User: How can an antibody grip a largely helical surface where small nonpolar side chains lie among polar ones, each costly to strip of water? My target is a carbohydrate kinase PfkB domain-containing protein, possibly just one domain of it.

Target: MSQILHSDLPHFVAFGEALTDLIRIGPDRWRSGCGGSPWNVAVAMSSLGQLSAFGGAISRDPFGEEIWRSSQKAHLDMRFIQQLLRPPQLAVVREVDPTRYFFIGQDSADLHFHL

Starting Fv: VH: QVQLQQSGPGLVKPSGTLSLTCAVSGAPLNDNVLLSWVRQSPGRGLEWIGGIFVNGNTYYSPSLKSRVTMSVDQPKNQFSLHLTSVTAADTAVYYCARHYRGNSYWGQGTLVTVSS VL: DIQLTQSPSSLSVSVGDRVTITCRASQAVYNALAWYQQKPGKAPKLLLYAASILQSGVPSRFSGSGSGTDFTLTISSLQPEDFATYYCQHYSYSVFFGGGTKVEIK

Co-folded model of the target and the binder:
């Protein structure tokens, strides 16, 4: 809380999408993870010691909540994330080959970021 | 105390694949730890090769992206570099590093020579 | 790409001297800049990140300043173990290193 009263603005904001990777790991089993190139950049910059933020829109469901929690764990400035009542963007990896995937999430939250 | 120990062959034939592994002790590999490789040569100085997170997300140097693959073995607390189609220009000392919230710890270095 | 230019390229100094090394970025990197020390045959060792924040275990005689494009590493009173090559590194969008500054005994 004292950080907010003496807060510094982030020196880096990565604008764009965050998404959920859904990876099939067995016939009835899936693993999810946070992704999206702009989100990955923000997290990498934070790991290297930059005060960083992700600027984008995420859904208000378990997938969006996990992006929120992962952003907190990465120590991102959360003030540039918008939580919208829109579907998540899911990148579905049908096999272990990462070049074989498709998206689910018509009109997803990430498309409705408004600054 | 975080320590990184590198392993892998020091001699690779031209057009072959350079493969190195880095074992981390003293800290776990978790989602917000960036694991990286850097190389150093007399002609090029220090050069960032790329980084990887435990979830598989990568951050590769644009100039090397087409030849680089990285991976993480989270149960073994290890991560690896593969660089394909090597030439003499890839002869360098290769370092692994672990970055977390600005702090960085580096491996001991591995000289890799590309020679027939 | 953002180029880093270090100056001087080398420096002959005595124990106890105040040492100043500069790093200039061709475009703004704000505070996304680190300083490394490297001794012959050893890996680079992180001294500072975010322009001015010391890595744990780094002596307080090392300090960093600057933002944007112009950065400085200062050693307030050089010790015998400080003879080494020093590199700056930026990590704004991409990661690149400066050419290095060799600090050697006079």
């Amino acid at each position: 809380m004292s950080q907010i009263l003496h807060s510094d603005l982030p020196h880096f904001v990565a604008f764009g999408e965050a998404l959920t990777d859904l990876i099939r790991i067995g016939p009835d089993r899936w693993r999810s993870g946070c992704g999206g190139s702009p989100w990955n950049v923000a997290v990498a910059m934070s790991s290297l010691g930059q005060l960083s933020a992700f600027g984008g829109a995420i859904s208000r469901d378990p997938f969006g909540e996990e992006i929120w929690r992962s952003s907190q764990k990465a120590h991102l400035d959360m003030r540039f994330i918008q939580q919208l009542l829109r579907p998540p963007q899911l990148a579905v990896v049908r096999e272990v080959d990462p070049t074989r995937y498709f998206f689910i999430g018509q009109d997803s939250a990430d498309l409705h970021f408004h600054l | 105390q975080v320590q990184l120990q590198q392993s892998g062959p020091g001699l690779v034939k031209p057009s072959g694949t350079l493969s190195l592994t880095c074992a981390v002790s003293g800290a776990p590999l978790n989602d917000n730890v960036l694991l990286s490789w850097v190389r150093q040569s007399p002609g090029r100085g220090l050069e960032w090769i790329g980084g990887i997170f435990v979830n598989g997300n990568t951050y590769y140097s644009p100039s090397l992206k087409s030849r680089v693959t990285m991976s993480v073995d989270q149960p073994k607390n290890q991560f690896s570099l593969h660089l394909t189609s090597v030439t003499a220009a890839d002869t360098a000392v290769y370092y692994c590093a672990r970055h977390y919230r600005g702090n960085s710890y580096w491996g001991q270095g591995t000289l890799v020579t590309v020679s027939s | 790409d953002i180029q880093l230019t270090q100056s001087p390229s080398s420096l002959s100094v005595s124990v106890g001297d105040r040492v100043t090394i500069t790093c200039r970025a061709s475009q703004a990197v704000y505070n996304a800049l680190a300083w490394y020390q490297q001794k012959p045959g050893k890996a680079p060792k992180l001294l500072l990140y975010a322009a001015s924040i010391l890595q744990s275990g780094v002596p307080s005689r090392f300090s960093g300043s600057g933002s944007g494009t112009d950065f400085t590493l200062t050693i307030s009173s050089l010790q015998p173990e400080d003879f080494a090559t020093y590199y700056c590194q930026h990590y704004s969008y991409s990661v690149f290193f400066g050419g290095g500054t060799k600090v050697e005994i006079k």

Reply: It has to match greasy patches while giving buried polar groups partners. All structures and outcomes here are computed predictions, untested by experiment. H: and L: mark the antibody's heavy and light chains, target residues have no prefix, and numbering is sequential along each chain. Each step is compared with the parent, the best design so far.

User: How does H:Arg101→Lys/L:Asn31→Thr affect recognition?

Reply: Predicted recognition is essentially the same, so the parent stays. In CDR-H3, lysine keeps arginine's backbone hydrogen bond with Ser47 and its contact with His75. In CDR-L1, threonine still hydrogen-bonds to His11 and Gln50, though it packs less against His11.

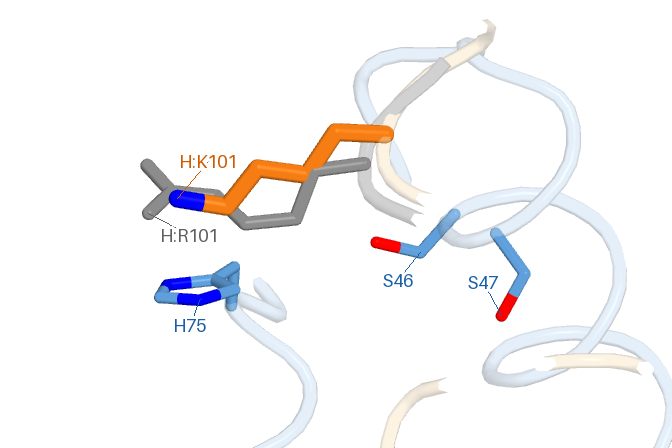
H:Arg101→Lys near Ser47 and His75, with the old side chain gray, the new one orange and target residues blue. Here and below, any dashes link polar atoms that lie close in one sampled model; the discussion ignores those that don't recur across predictions.

User: Is H:Asn32→Val/H:Tyr59→Phe a stronger or weaker binder?

Reply: Far stronger in the prediction, and it becomes the parent. In CDR-H1, valine gives up asparagine's hydrogen bond to the Lys73 backbone but nestles against Val43, Ser70, Lys73 and Ala74. In CDR-H2, the ring shifts from Ala44 and Met45 to Asn40, Val41 and Ala44. Both substitutions remove polar groups, which plausibly suits these helical patches.

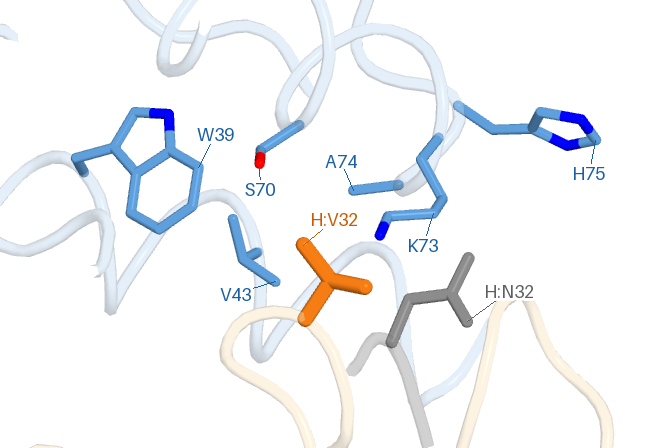
H:Asn32→Val among Val43, Ser70, Lys73 and Ala74.

User: Plainly, does H:Asp31→Asn/H:Val32→Asn help or harm binding?

Reply: It harms predicted binding badly and is dropped. In the parent, H:Asp31 hydrogen-bonds to the Cys34 backbone and H:Val32 fills its patch. The variant cannot be placed reliably, so contacts cannot apportion the blame.

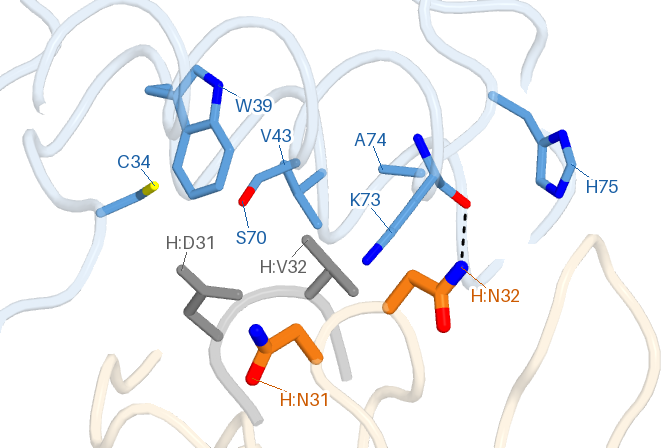
H:Asp31→Asn/H:Val32→Asn near Cys34, Val43 and Lys73.

User: Does H:Asn55→Asp/L:Tyr30→Phe outperform the parent?

Reply: No, it is predicted to underperform. H:Asn55 in CDR-H2 hydrogen-bonds to Asp21 and Asn40. Aspartate keeps the Asn40 bond but brings a negative charge close to Asp21, a likely source of repulsion. Either light-chain ring rests against His11.

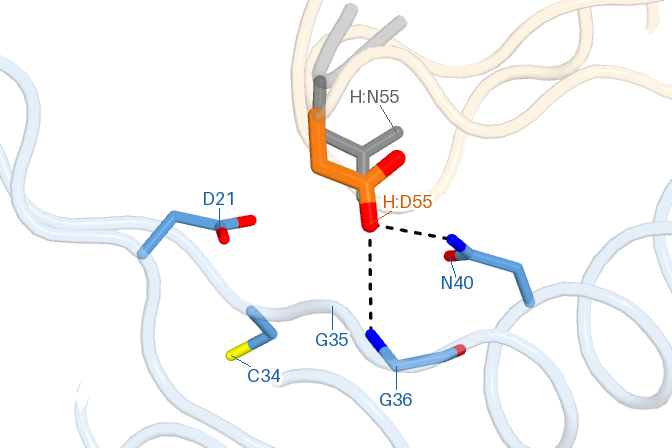
H:Asn55→Asp beside Asp21 and Asn40.

User: Should I expect H:Val32→Asn/L:Tyr30→Phe to leave binding intact?

Reply: Expect a large change for the worse. Asparagine regains the Lys73 backbone bond but loses Val43 and Ser70, while L:Phe30 only grazes His11. The previous step includes the same phenylalanine and costs less, so suspicion falls on asparagine.

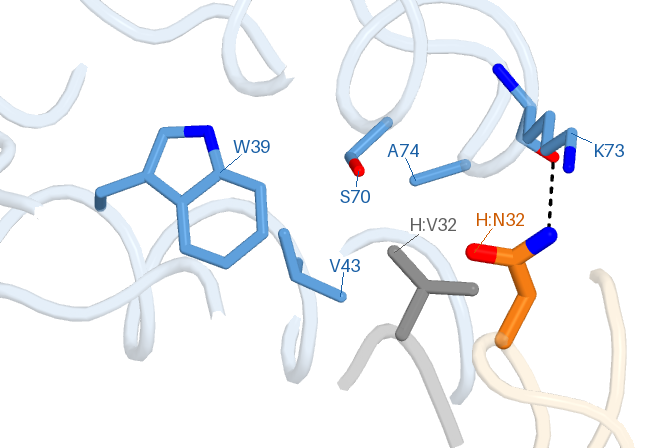
H:Val32→Asn near Val43, Ser70 and Lys73.

User: Is H:Phe53→Tyr worth synthesizing for tighter binding?

Reply: No, it is predicted to bind far worse. This CDR-H2 phenylalanine lies against Asn40, Val43 and Ala44, and with tyrosine no dependable binding arrangement emerges. The added hydroxyl is presumably hard to accommodate on this mostly nonpolar patch.

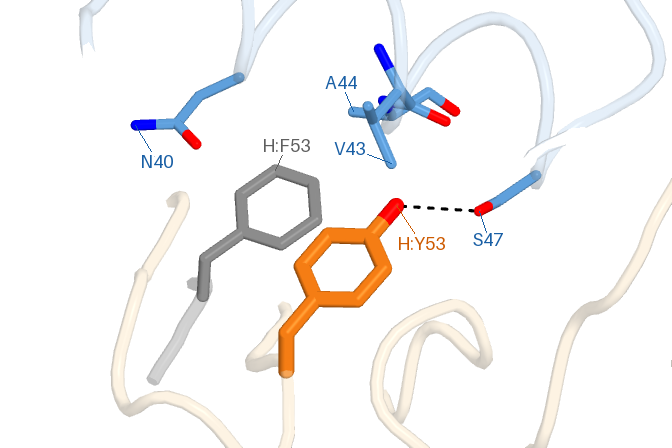
H:Phe53→Tyr by Asn40, Val43 and Ala44.

User: What does H:Val32→Thr/H:Tyr100→Val do to recognition?

Reply: Predicted recognition suffers greatly. Threonine has valine's shape with a hydroxyl replacing a methyl, and it loses Val43 and Ser70. In CDR-H3, H:Tyr100 touches Lys73 and hydrogen-bonds to its backbone, whereas valine merely brushes Ser47. Either substitution could be responsible.

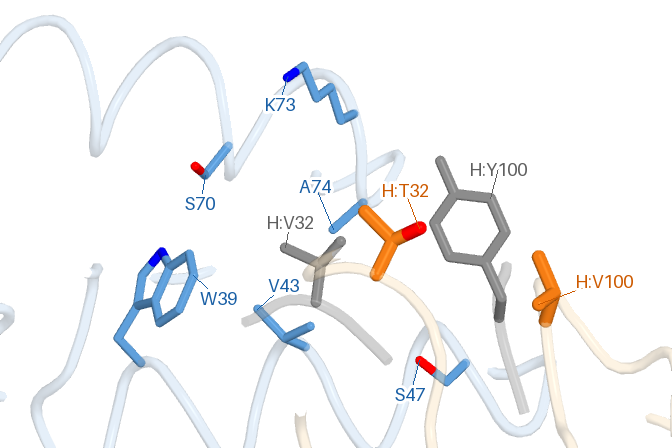
H:Val32→Thr/H:Tyr100→Val near Val43, Ser47 and Lys73.

User: Is H:Asn57→Met stronger or weaker than the parent?

Reply: Stronger, as modelled, so it is carried forward. This CDR-H2 position gives up its hydrogen bond to Asn40, but methionine still lies against that residue and reaches Ser37 too. Wider packing by a flexible side chain seems to outweigh the lost bond.

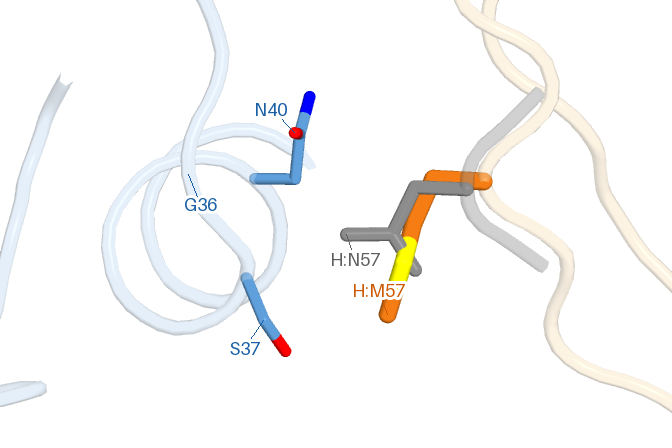
H:Asn57→Met beside Ser37 and Asn40.

User: Does H:Val32→Asn/H:Arg101→Phe help or harm?

Reply: It does great harm to computed binding. Asparagine again bonds to the Lys73 backbone but sheds valine's packing, including Trp39, Val43 and Ser70. Phenylalanine keeps arginine's contacts with Ala74 and His75, exchanging a His75 hydrogen bond for a backbone bond with Ser47. The recurring asparagine is the likelier culprit.

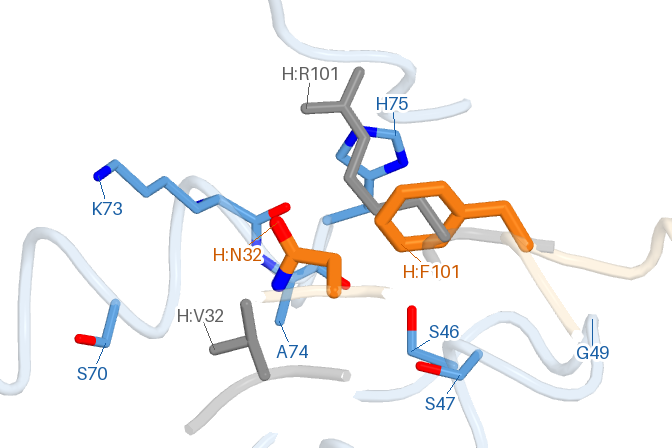
H:Val32→Asn/H:Arg101→Phe around Ser47, Lys73, Ala74 and His75.

User: Does H:Phe59→Tyr beat the parent at binding?

Reply: No, it falls short in the prediction. Tyrosine hydrogen-bonds to the Val41 backbone and still touches Val41, but leaves Asn40 and Ala44. The new bond apparently does not repay the lost packing.

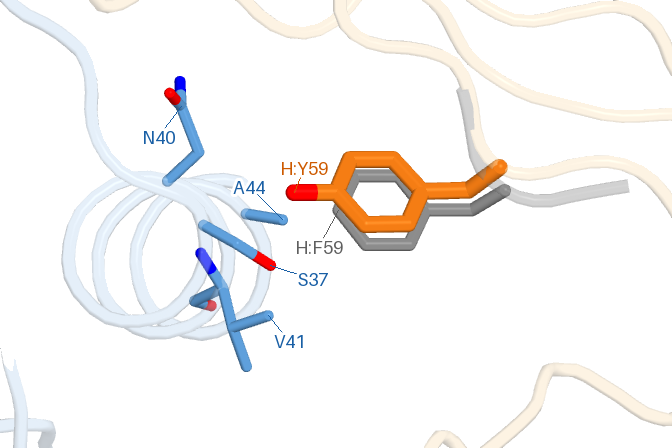
H:Phe59→Tyr near Asn40, Val41 and Ala44.

User: Will H:Tyr100→Glu/L:Asn31→Thr leave binding intact or change it?

Reply: It is expected to change it for the better, and this becomes the parent. L:Thr31 keeps the His11 interactions and adds a hydrogen bond to Gln50. Glutamate loses tyrosine's hold on Lys73 and hardly meets Ser47. The Gln50 bond may help, but contacts explain this gain poorly, and neither substitution is tested alone.

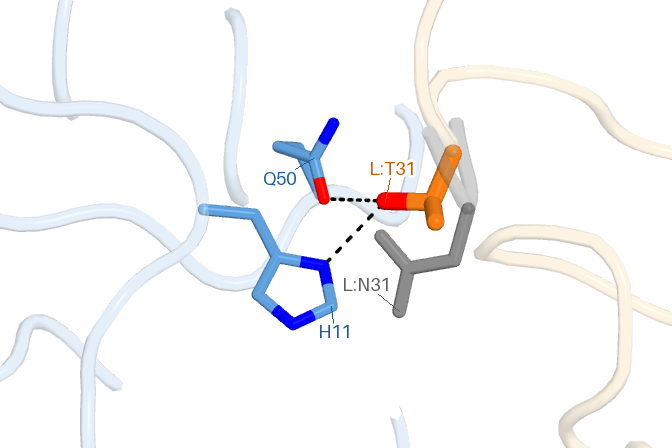
L:Asn31→Thr beside His11 and Gln50.

User: Is H:Val32→Leu/H:Arg101→Met worth making?

Reply: No, its predicted binding is much worse. Leucine touches Ser70 and Lys73 but loses Ala74 and the backbone bond to Ser47, while methionine preserves the His75 contact. Leucine may be too long, although losing arginine's charge could also matter.

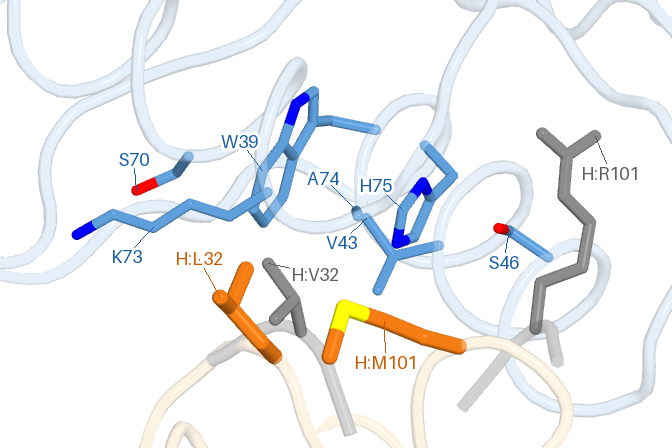
H:Val32→Leu/H:Arg101→Met near Ser70, Lys73, Ala74 and His75.

User: How does recognition respond to H:Val32→Phe/L:Ala50→Tyr?

Reply: It suffers severely in the prediction, with no trustworthy placement of the antibody. Rings replace both the compact valine beside Ser70, Lys73 and Ala74 and a CDR-L2 alanine that skims Gly49 and Gln50. Crowding at either site is plausible.

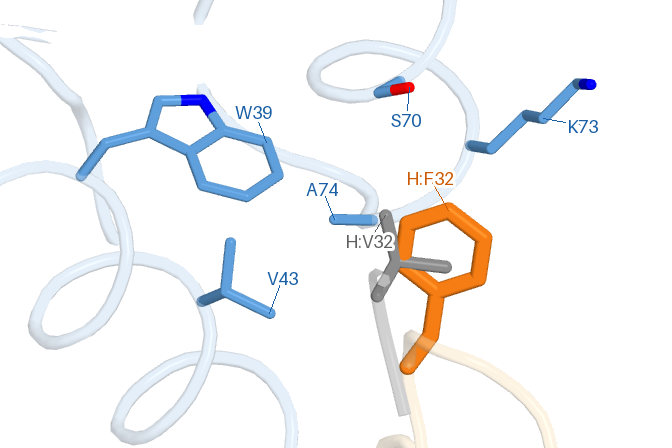
H:Val32→Phe near Ser70, Lys73 and Ala74.

User: Is H:Phe53→Tyr/H:Phe59→Ile stronger or weaker?

Reply: Far weaker, as computed. H:Tyr53 keeps Val43 and Ala44 and hydrogen-bonds to Ser47, but loses Asn40. H:Ile59 leaves Val41 and scarcely reaches Ala44 or Leu48, and H:Asp31 loses Cys34 and Ser70. Tyrosine fares badly alone too, so isoleucine's share is unclear.

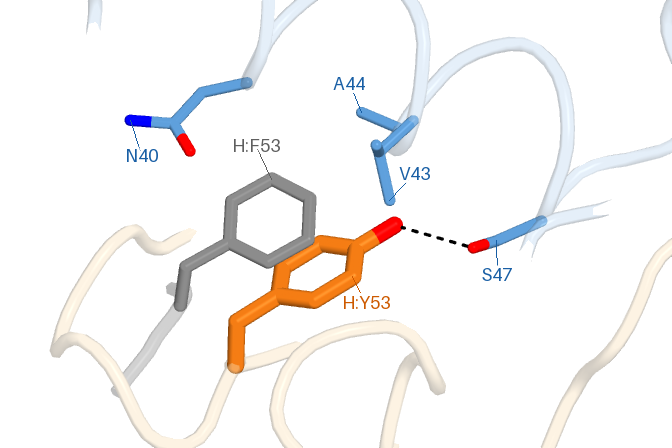
H:Phe53→Tyr near Asn40, Val43, Ala44 and Ser47.

User: Does H:Asn55→Tyr/H:Arg101→His help or harm binding?

Reply: It harms it greatly, by prediction. Tyrosine forfeits the hydrogen bonds to Asp21 and Asn40, and neighbouring H:Asp31 loses Cys34. Histidine keeps His75, adds contact with Gly49, and bonds to Ser46 and the Gln50 backbone. That points to position 55 as the likelier cause.

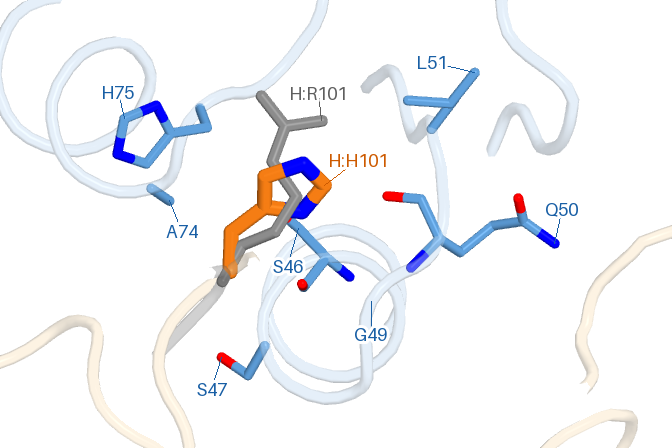
H:Arg101→His among Ser46, Gly49, Gln50 and His75.

User: Does H:Phe59→Val outperform the parent?

Reply: No, it is modelled to underperform, so the parent stays. Phenylalanine covers Val41 and Ala44, whereas valine makes no lasting contact with the target and is probably too short.

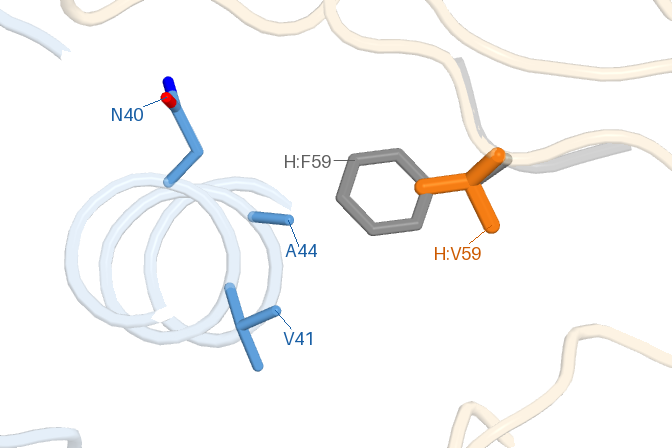
H:Phe59→Val near Val41 and Ala44.

User: Which design is best overall, and what does this target want?

Reply: The best carries H:Asn32→Val/H:Asn57→Met/H:Tyr59→Phe/H:Tyr100→Glu/L:Asn31→Thr. It is predicted to bind far better than the start, with moderate confidence in its interface.

Final Fv: VH: QVQLQQSGPGLVKPSGTLSLTCAVSGAPLNDVVLLSWVRQSPGRGLEWIGGIFVNGMTFYSPSLKSRVTMSVDQPKNQFSLHLTSVTAADTAVYYCARHERGNSYWGQGTLVTVSS VL: DIQLTQSPSSLSVSVGDRVTITCRASQAVYTALAWYQQKPGKAPKLLLYAASILQSGVPSRFSGSGSGTDFTLTISSLQPEDFATYYCQHYSYSVFFGGGTKVEIK

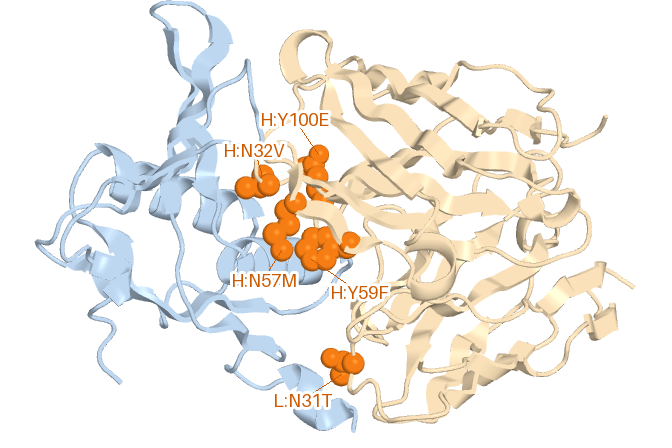
The final complex, with the target pale blue, the binder pale orange and side chains that differ from the start as orange spheres.

The predictions favor nonpolar side chains of the proper size against the helices: H:Phe53 over Val43 and Ala44, H:Phe59 over Val41 and Ala44, and flexible H:Met57 along Ser37 and Asn40. They also favor compact H:Val32 beside Ser70, Lys73 and Ala74, though it is never varied alone.

Around that core, they favor hydrogen bonding from neutral H:Asn55 to Asp21 and Asn40, from H:Asp31 to Cys34 and Ser70, and from L:Thr31 to His11 and Gln50, on evidence from paired substitutions. They argue against hydroxyls on the rings at H:53 and H:59, shorter side chains at H:59, polar or larger ones at H:32, and negative charge or bulk at H:55.